# Nanobody substitutions against a peroxiredoxin-like protein

The target is a peroxiredoxin-like family protein from an uncultured *Clostridium* species.

Target sequence: MSLTKKLEILASQSKEKMPEETLKTFMAFTQELKNSDIEKNALKIGDKAPKFSLKNAYGKVISSDELLKDGPLVINFYRGKWCPYCNLELQEYAARVNEIKALGANFVAISPELPDNEVSSDIAFEILSDTENRLAKLFKIAFELNTEVKELYTKFGFDLTVKNGYDKFELPVPATYIIDKDYNIKLSFVNVDYTKRLDINDVIKELENLKK

Starting nanobody, numbered sequentially along the chain: QVQLQESGGGLVQAGGSLTLSCAVSGLISSINMMGWFRQAPGKEREFVAAINWILGFRYYTDSVKGRFTISRDNAKNTVFLQMNSLKPEDTAVYYCAAAKRDLVFGQLTPDQFDYWGQGTQVTVSS

Folding the sequences together gives this model.
Amino acid sequence: MSLTKKLEILASQSKEKMPEETLKTFMAFTQELKNSDIEKNALKIGDKAPKFSLKNAYGKVISSDELLKDGPLVINFYRGKWCPYCNLELQEYAARVNEIKALGANFVAISPELPDNEVSSDIAFEILSDTENRLAKLFKIAFELNTEVKELYTKFGFDLTVKNGYDKFELPVPATYIIDKDYNIKLSFVNVDYTKRLDINDVIKELENLKK
Amino acid sequence: QVQLQESGGGLVQAGGSLTLSCAVSGLISSINMMGWFRQAPGKEREFVAAINWILGFRYYTDSVKGRFTISRDNAKNTVFLQMNSLKPEDTAVYYCAAAKRDLVFGQLTPDQFDYWGQGTQVTVSS
């Protein structure tokens, strides 16, 4: 079963159990983001990606130059370990990261969460902390939650400012990029609907095309 | 069908340590998340800690953060709760639980977990 299909099933099940007013609030905010220019202004194919150096879960600094040394880099921006859609996506990448590496590429997952030393040692890719969304802002994919969604998060006992160590309710739009060794963006997927992610089959197809 | 069996409970003095274990059997491939809940006398069952089975992402209630550590040994299909600096307020029956889905947004609650163990008593004396 593809990542796309698994995400569709998760989204359908979650919406079925969600209170109607909560669903309306999330849908209204997604529409607000769609009406903004964030997807249009995000870095895309043809742009240069910024260089970065970010801490992994253990506090070690990992550079984009290091990640790119052997070939292209797949960058996955995700919201945090509190997001079931993000966890489903990362689980599927964990199962398939050896396919990416066999194509001469590397994979990295990036979120605004603080380094917390609570990642499985069996994961064959780096998980990096983009504190204050500094890298996400350079990719032009950072956004702040509206008042209504902030209130829902607070009502559920969930405080992004504590999880991210940053006093704004700010997140990246979930996004997937492929960059080459010269920092040219070769693939971009930016979708304000947090339930949508690029299928890993499409990532693999693009990596195969880059090897030709 | 998943079966969960807790062990390692007992009586311990305040400031002491205890390790709980949860043996997992049955259809283990269906599990996405494992967790520990506890229930003190006259209170509702409350979340303590959880771990994503594949990613190893760990989640803690605030009152145990820094004192308790959840971990797993996938080769032995076992989940552990290391409890350090125990307080009388930690006295409860501790339940191992498993969920088919990762539904970690907001507070983790008992209704999100599909399978439960029988519980093991932890008593912390002053």
């Amino acid at each position: 079963m593809s990542l796309t299909k698994k995400l569709e099933i998760l989204a359908s099940q979650s919406k079925e159990k969600m209170p109607e007013e909560t669903l309306k609030t999330f849908m209204a905010f997604t529409q607000e983001l769609k009406n903004s220019d964030i997807e249009k202004n995000a870095l895309k194919i043809g742009d240069k990606a910024p260089k970065f150096s970010l801490k992994n879960a253990y506090g070690k600094v990992i550079s984009s130059d290091e990640l790119l040394k052997d070939g292209p880099l797949v960058i996955n921006f995700y919201r945090g370990k509190w997001c079931p859609y993000c966890n489903l996506e990362l689980q599927e990448y964990a199962a398939r990261v050896n396919e990416i590496k066999a194509l001469g590429a590397n994979f990295v997952a990036i979120s605004p969460e603080l380094p917390d030393n609570e990642v499985s040692s069996d994961i064959a890719f780096e998980i990096l902390s983009d504190t204050e969304n500094r890298l996400a802002k350079l990719f032009k994919i950072a956004f702040e939650l509206n008042t209504e969604v902030k209130e829902l998060y607070t009502k559920f006992g969930f405080d992004l400012t504590v999880k991210n160590g940053y006093d704004k309710f700010e997140l990246p739009v979930p996004a997937t990029y492929i960059i080459d060794k010269d920092y040219n963006i070769k693939l971009s997927f930016v979708n304000v609907d947090y339930t949508k992610r690029l299928d890993i089959n499409d990532v693999i197809k693009e990596l195969e095309n880059l090897k030709k | 069908q998943v079966q969960l069996q807790e062990s390692g409970g007992g009586l311990v003095q305040a400031g002491g340590s205890l390790t709980l274990s949860c043996a997992v059997s049955g259809l283990i491939s269906s599990i996405n998340m494992m967790g520990w809940f506890r229930q003190a006398p006259g209170k509702e069952r409350e979340f303590v800690a959880a771990i994503n089975w594949i990613l190893g992402f760990r989640y803690y209630t605030d009152s145990v953060k820094g004192r308790f550590t959840i971990s797993r040994d996938n080769a032995k299909n076992t989940v552990f709760l290391q409890m350090n600096s125990l307080k009388p307020e930690d006295t409860a029956v501790y339940y191992c639980a498993a969920a088919k889905r990762d539904l970690v947004f907001g507070q983790l609650t008992p209704d999100q977990f599909d399978y439960w163990g029988q519980g093991t008593q932890v008593t912390v004396s002053s």

All structures and binding outcomes here are computed, coming from a model's assessment of the interface rather than from measurement.

## Contacts along CDR2 and CDR3

The starting nanobody, the initial reference, is altered by L55G and L103I. In CDR2, Leu55 rests against the target's Asn87, Leu90 and Gln91 and shares a backbone hydrogen bond with Ser120; in CDR3, Leu103 only grazes the target's Pro84. The predicted grip is greatly loosened, and the model cannot place the binder reliably. Removing the well-packed Leu55 side chain is a plausible cause, although the two substitutions cannot be separated.

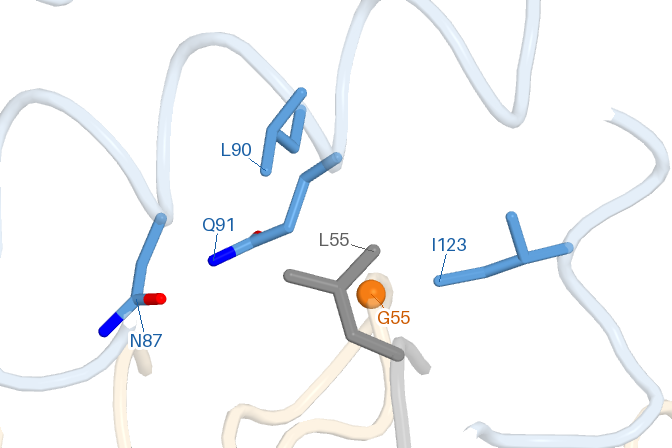
L55G beside target Asn87, Leu90 and Gln91, with the old side chain gray, the new one orange and target residues blue. Throughout, dashed lines are the polar contacts of just the one model drawn; the discussion ignores those that don't recur across predictions.

The next design combines I54V and V104W, at positions that touch the target's Gln91 and Trp82, respectively. Given this pair, the binder is expected to bind better. Val54 keeps its contact, while Trp104 spreads from Trp82 onto Pro84, Tyr85 and Tyr194. A broad indole suits such a ring-rich surface and may explain the gain, though it is not tested alone. The improvement comes despite binder Lys65 approaching the like-charged target Lys163. Both substitutions enter the reference.

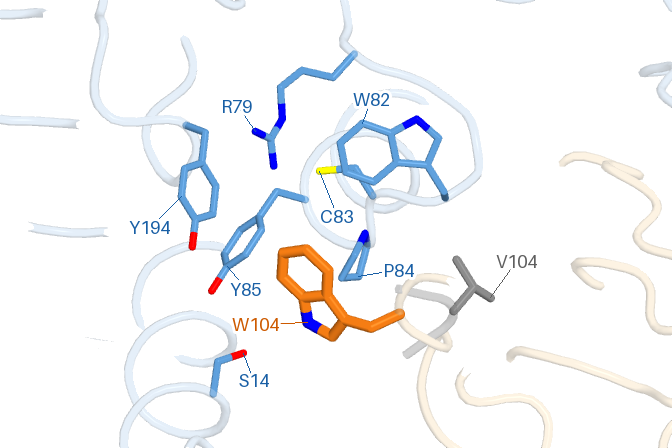
V104W with target Trp82, Pro84, Tyr85 and Tyr194.

Gly106 in CDR3 makes only glancing contact with the target's Phe156. Following G106F, the binder is predicted to bind more tightly. The new ring lies against target Met18, Phe26 and Phe156, and the binder's Trp104 now reaches Met18 and Phe26 too. Burying this nonpolar patch probably outweighs a lost hydrogen bond from binder Asn32 to target Gln91. This design becomes the reference.

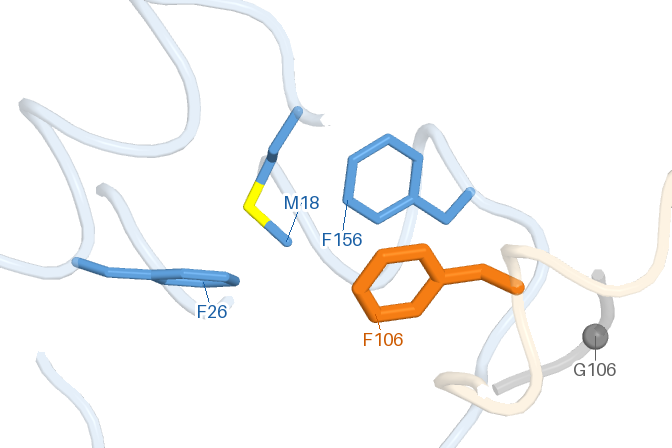
G106F with target Met18, Phe26 and Phe156.

F106D puts a carboxylate in place of the ring that covers the target's Met18, Phe26 and Phe156. It seems to diminish predicted affinity. Asp106 retains only Phe156, and the binder's Trp104 also leaves Met18 and Phe26. A short, charged side chain is presumably a poor cover for a hydrophobic patch, and hydrogen bonds gained elsewhere do not compensate. Phe106 stays.

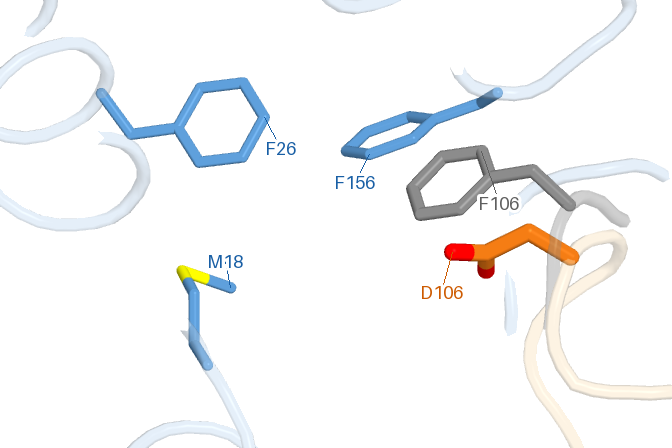
F106D with target Met18, Phe26 and Phe156.

The reference is next altered by L55Y, enlarging the residue that sits on the target's Asn87, Leu90 and Gln91. Its computed hold weakens sharply. Tyr55 trades these partners for Ile123, while binder Phe57 loses target Leu90 and Ile127, and binder Asn52 loses its hydrogen bond to Gln91. The ring appears to fit poorly and unsettle its CDR2 neighbors.

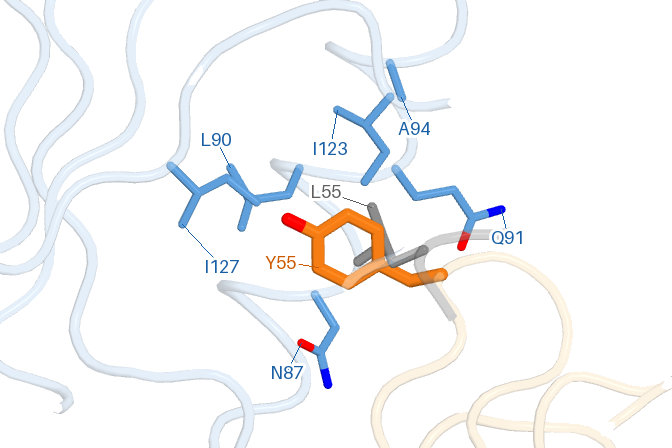
L55Y with target Asn87, Leu90, Gln91 and Ile123.

F106L offers an aliphatic side chain to the target's Met18, Phe26 and Phe156. With it, the binder is predicted to bind far worse. Leu106 touches Phe156 and Phe158 but misses Met18 and Phe26, and the binder's Trp104 loses Phe26. Hydrophobicity alone thus seems insufficient without the reach of a phenyl ring. The contacts do not explain why leucine fares worse than aspartate.

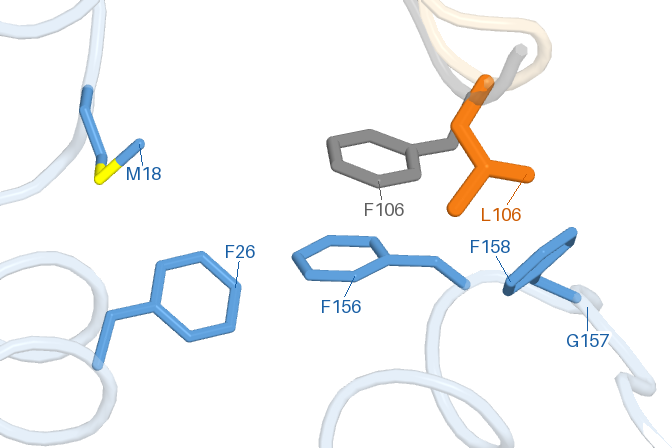
F106L with target Met18, Phe26, Phe156 and Phe158.

## Around the target's Trp82

The binder's Phe105 lies against the target's Trp82 and Phe158 and forms a backbone hydrogen bond with Trp82. Following F105P, binding is expected to be less tight. Pro105 still touches Trp82 but loses both Phe158 and the hydrogen bond, and the flanking Trp104 and Phe106 come off target Phe26. Proline lacks an amide hydrogen and restricts the backbone, so it may disturb this whole stretch of CDR3.

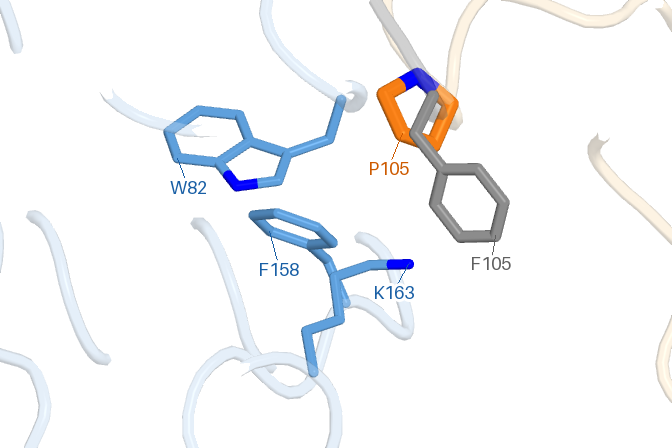
F105P with target Trp82, Phe158 and Lys163.

W104D replaces the indole spanning the target's Met18, Phe26, Trp82, Pro84, Tyr85 and Tyr194. This appears to reduce modelled affinity severely. Asp104 reaches only Pro84, probably leaving much of the surface uncovered while bringing a charge into largely nonpolar surroundings. The reference is unchanged.

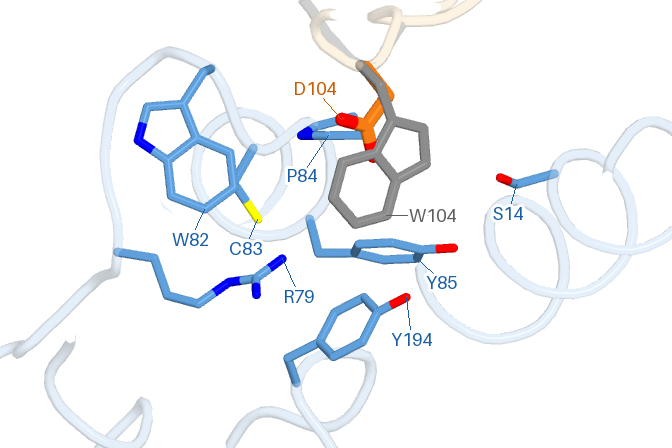
W104D with target Trp82, Pro84, Tyr85 and Tyr194.

## CDR2 and the surface near Leu90

The binder is altered by F57L, at a ring that contacts the target's Lys81, Asn87, Leu90, Val119 and Ile127. The predicted grip becomes much looser. Leu57 keeps only Lys81, and binder Asn52 again loses its hydrogen bond to target Gln91. Leucine is apparently too small to bridge from Lys81 to the aliphatic residues beyond it.

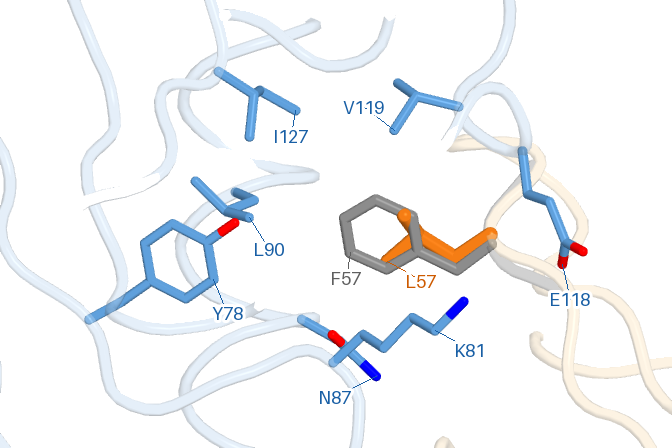
F57L with target Lys81, Asn87, Leu90, Val119 and Ile127.

L55P returns to the leucine lying on the target's Asn87, Leu90 and Gln91. Given proline here, the binder will likely bind worse, according to the model. Pro55 exchanges that packing for contact with Ile123 and a backbone hydrogen bond to Ser120. Target Gln91 gains hydrogen bonds from binder Asn32 and the Val54 backbone but loses the one from Asn52. The new bonds may soften the loss without replacing leucine's fit.

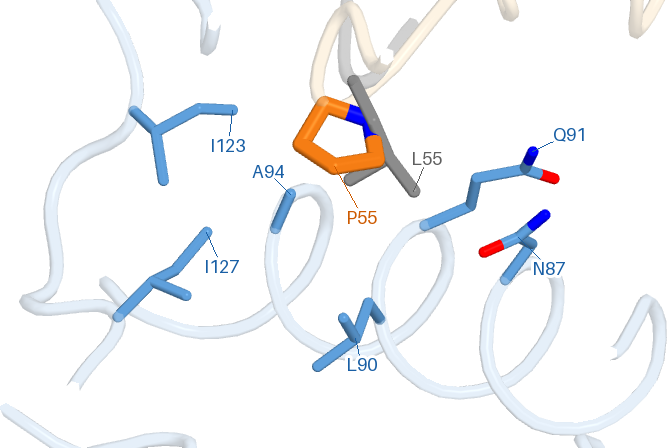
L55P with target Asn87, Leu90, Gln91 and Ile123.

L55F presents a phenyl ring to the same target residues, Asn87, Leu90 and Gln91. Following this substitution, predicted binding is far less tight. Phe55 keeps Leu90 and Gln91 and adds Ile123, Phe125 and Ile127, but gives up Asn87. Meanwhile binder Phe57 loses Ile127, and the hydrogen bonds from binder Asn52 and Phe105 disappear. Extra contacts at one position can seemingly cost more than they return when they displace others, so Leu55 remains.

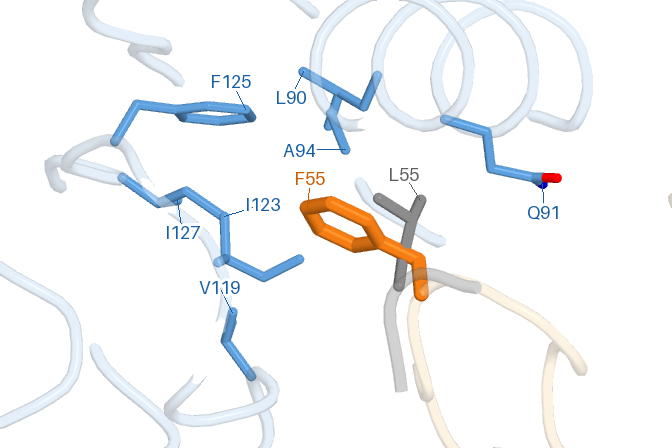
L55F with target Leu90, Gln91, Ile123, Phe125 and Ile127.

## Polar contacts and the CDR3 aromatics

Another design pairs Y59F with F106H. Tyr59 rests on the target's Lys81 and hydrogen-bonds to its backbone and to Asn87, while Phe106 covers target Met18, Phe26 and Phe156. Together the substitutions seem to lower predicted affinity greatly. Lacking a hydroxyl, Phe59 keeps the packing but neither hydrogen bond. The smaller, more polar His106 holds only Phe156, and binder Trp104 loses Met18 and Phe26. Either change could be responsible.

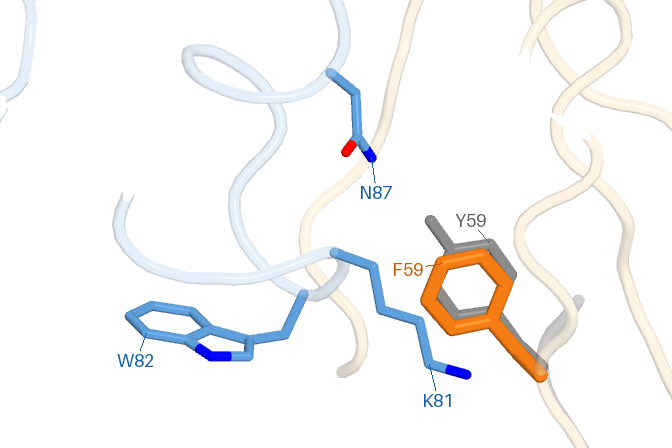
Y59F with target Lys81, Trp82 and Asn87.

The reference is then altered by V54T and F106L, where Val54 touches the target's Gln91 and Phe106 its Met18, Phe26 and Phe156. The computed grip is much weakened. Thr54 still meets Gln91, but Leu106 contacts only Phe156, and binder Trp104 loses target Tyr194. Since F106L alone produces a large drop, little can be concluded about threonine.

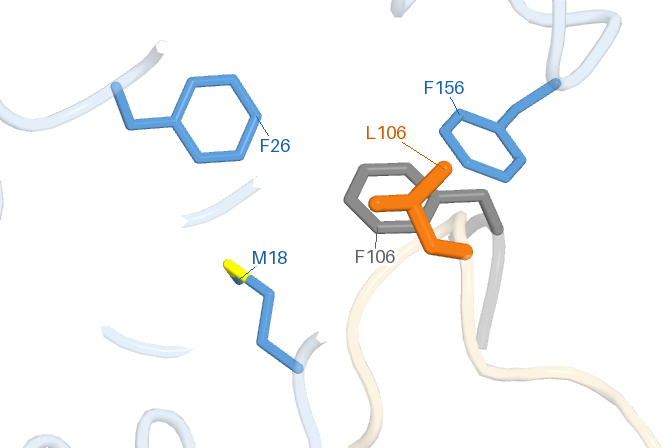
F106L with target Met18, Phe26 and Phe156.

W104M puts a flexible, nonpolar chain where the indole meets the target's Met18, Phe26, Trp82, Pro84, Tyr85 and Tyr194. With this change, the binder is expected to bind far worse. Met104 touches only Pro84, binder Phe105 loses its backbone bond to Trp82, and binder Phe106 loses Phe26. That uncharged methionine fares poorly too suggests that the size and flat shape of tryptophan are what matter.

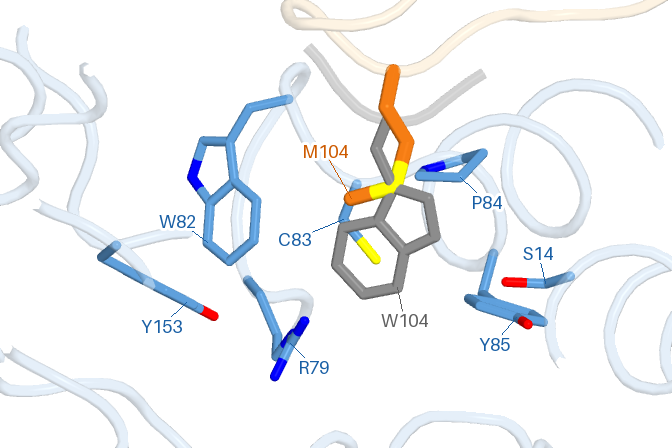
W104M with target Trp82, Pro84 and Tyr85.

## Around the target's Gln91

N52E and Q107H change an asparagine hydrogen-bonded to the target's Gln91 and a glutamine that just brushes target Lys17 and Met18. Following these substitutions, the binder is predicted to bind less tightly. Glu52 keeps the hydrogen bond and also packs against Gln91, while His107 skims Phe156. Binder Phe106 picks up target Tyr153 and Phe158, but Trp104 leaves Met18 and Phe26. This shift in CDR3 may explain the decline, though neither substitution can be singled out.

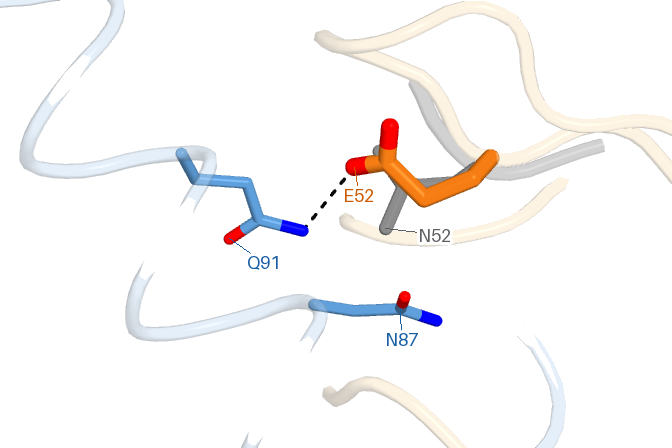
N52E with target Asn87 and Gln91.

D102F replaces a CDR3 aspartate that lies against the target's Pro84 and Asn87. It seems to enhance predicted affinity. Phe102 keeps both partners and extends to Leu88 and Gln91, probably burying more helix surface without the cost of desolvating a carboxylate. Binder Asn52 switches its hydrogen bond from Gln91 to Asn87, Asn32 bonds to Gln91, and Phe57 loses contact with Asn87. The substitution is kept.

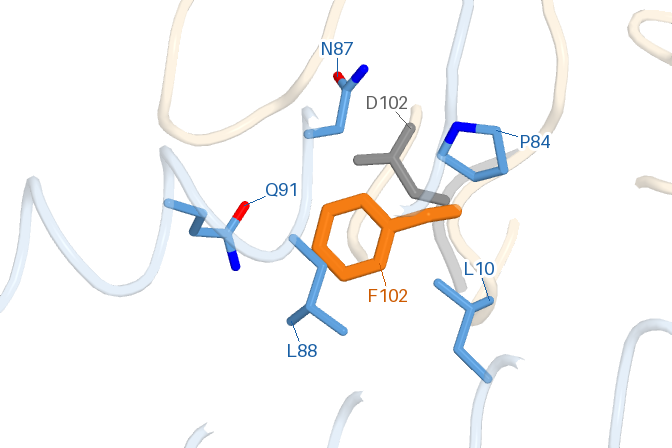
D102F with target Pro84, Asn87, Leu88 and Gln91.

## What the target favors

The best design overall carries I54V, D102F, V104W and G106F. Its interface is modelled with confidence, and it is predicted to bind far better than the starting nanobody.

Final sequence: QVQLQESGGGLVQAGGSLTLSCAVSGLISSINMMGWFRQAPGKEREFVAAINWVLGFRYYTDSVKGRFTISRDNAKNTVFLQMNSLKPEDTAVYYCAAAKRFLWFFQLTPDQFDYWGQGTQVTVSS

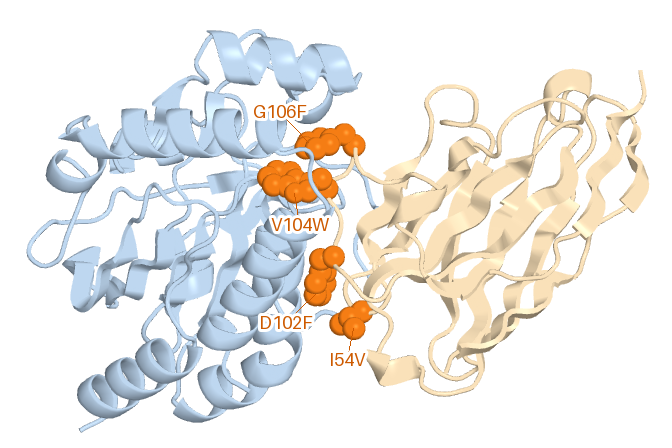
The final complex, with the target pale blue, the binder pale orange and side chains that differ from the start as orange spheres.

The predictions favor a group of aromatic residues in CDR3. Phe102 covers the target helix from Pro84 to Gln91, and Trp104 spans the surface from Met18 and Phe26 to Trp82, Tyr85 and Tyr194. Phe105 engages target Trp82 through both side chain and backbone, while Phe106 lies on Phe26 and Phe156.

In CDR2, the predictions favor a more particular fit: a medium-sized leucine at 55 against target Asn87, Leu90 and Gln91, and phenylalanine at 57 reaching from Lys81 to Ile127. Binder Asn32, Asn52 and Tyr59 supply hydrogen bonds to target Gln91, Asn87 and the Lys81 backbone, although their individual worth is not isolated.

The changes to avoid, on these predictions, are smaller or charged side chains at binder positions 104 and 106, leucine at 57, proline at 55 or 105, and aromatic rings at 55. Added bulk appears useful where it covers free target surface and leaves the main contacts of its neighbors in place.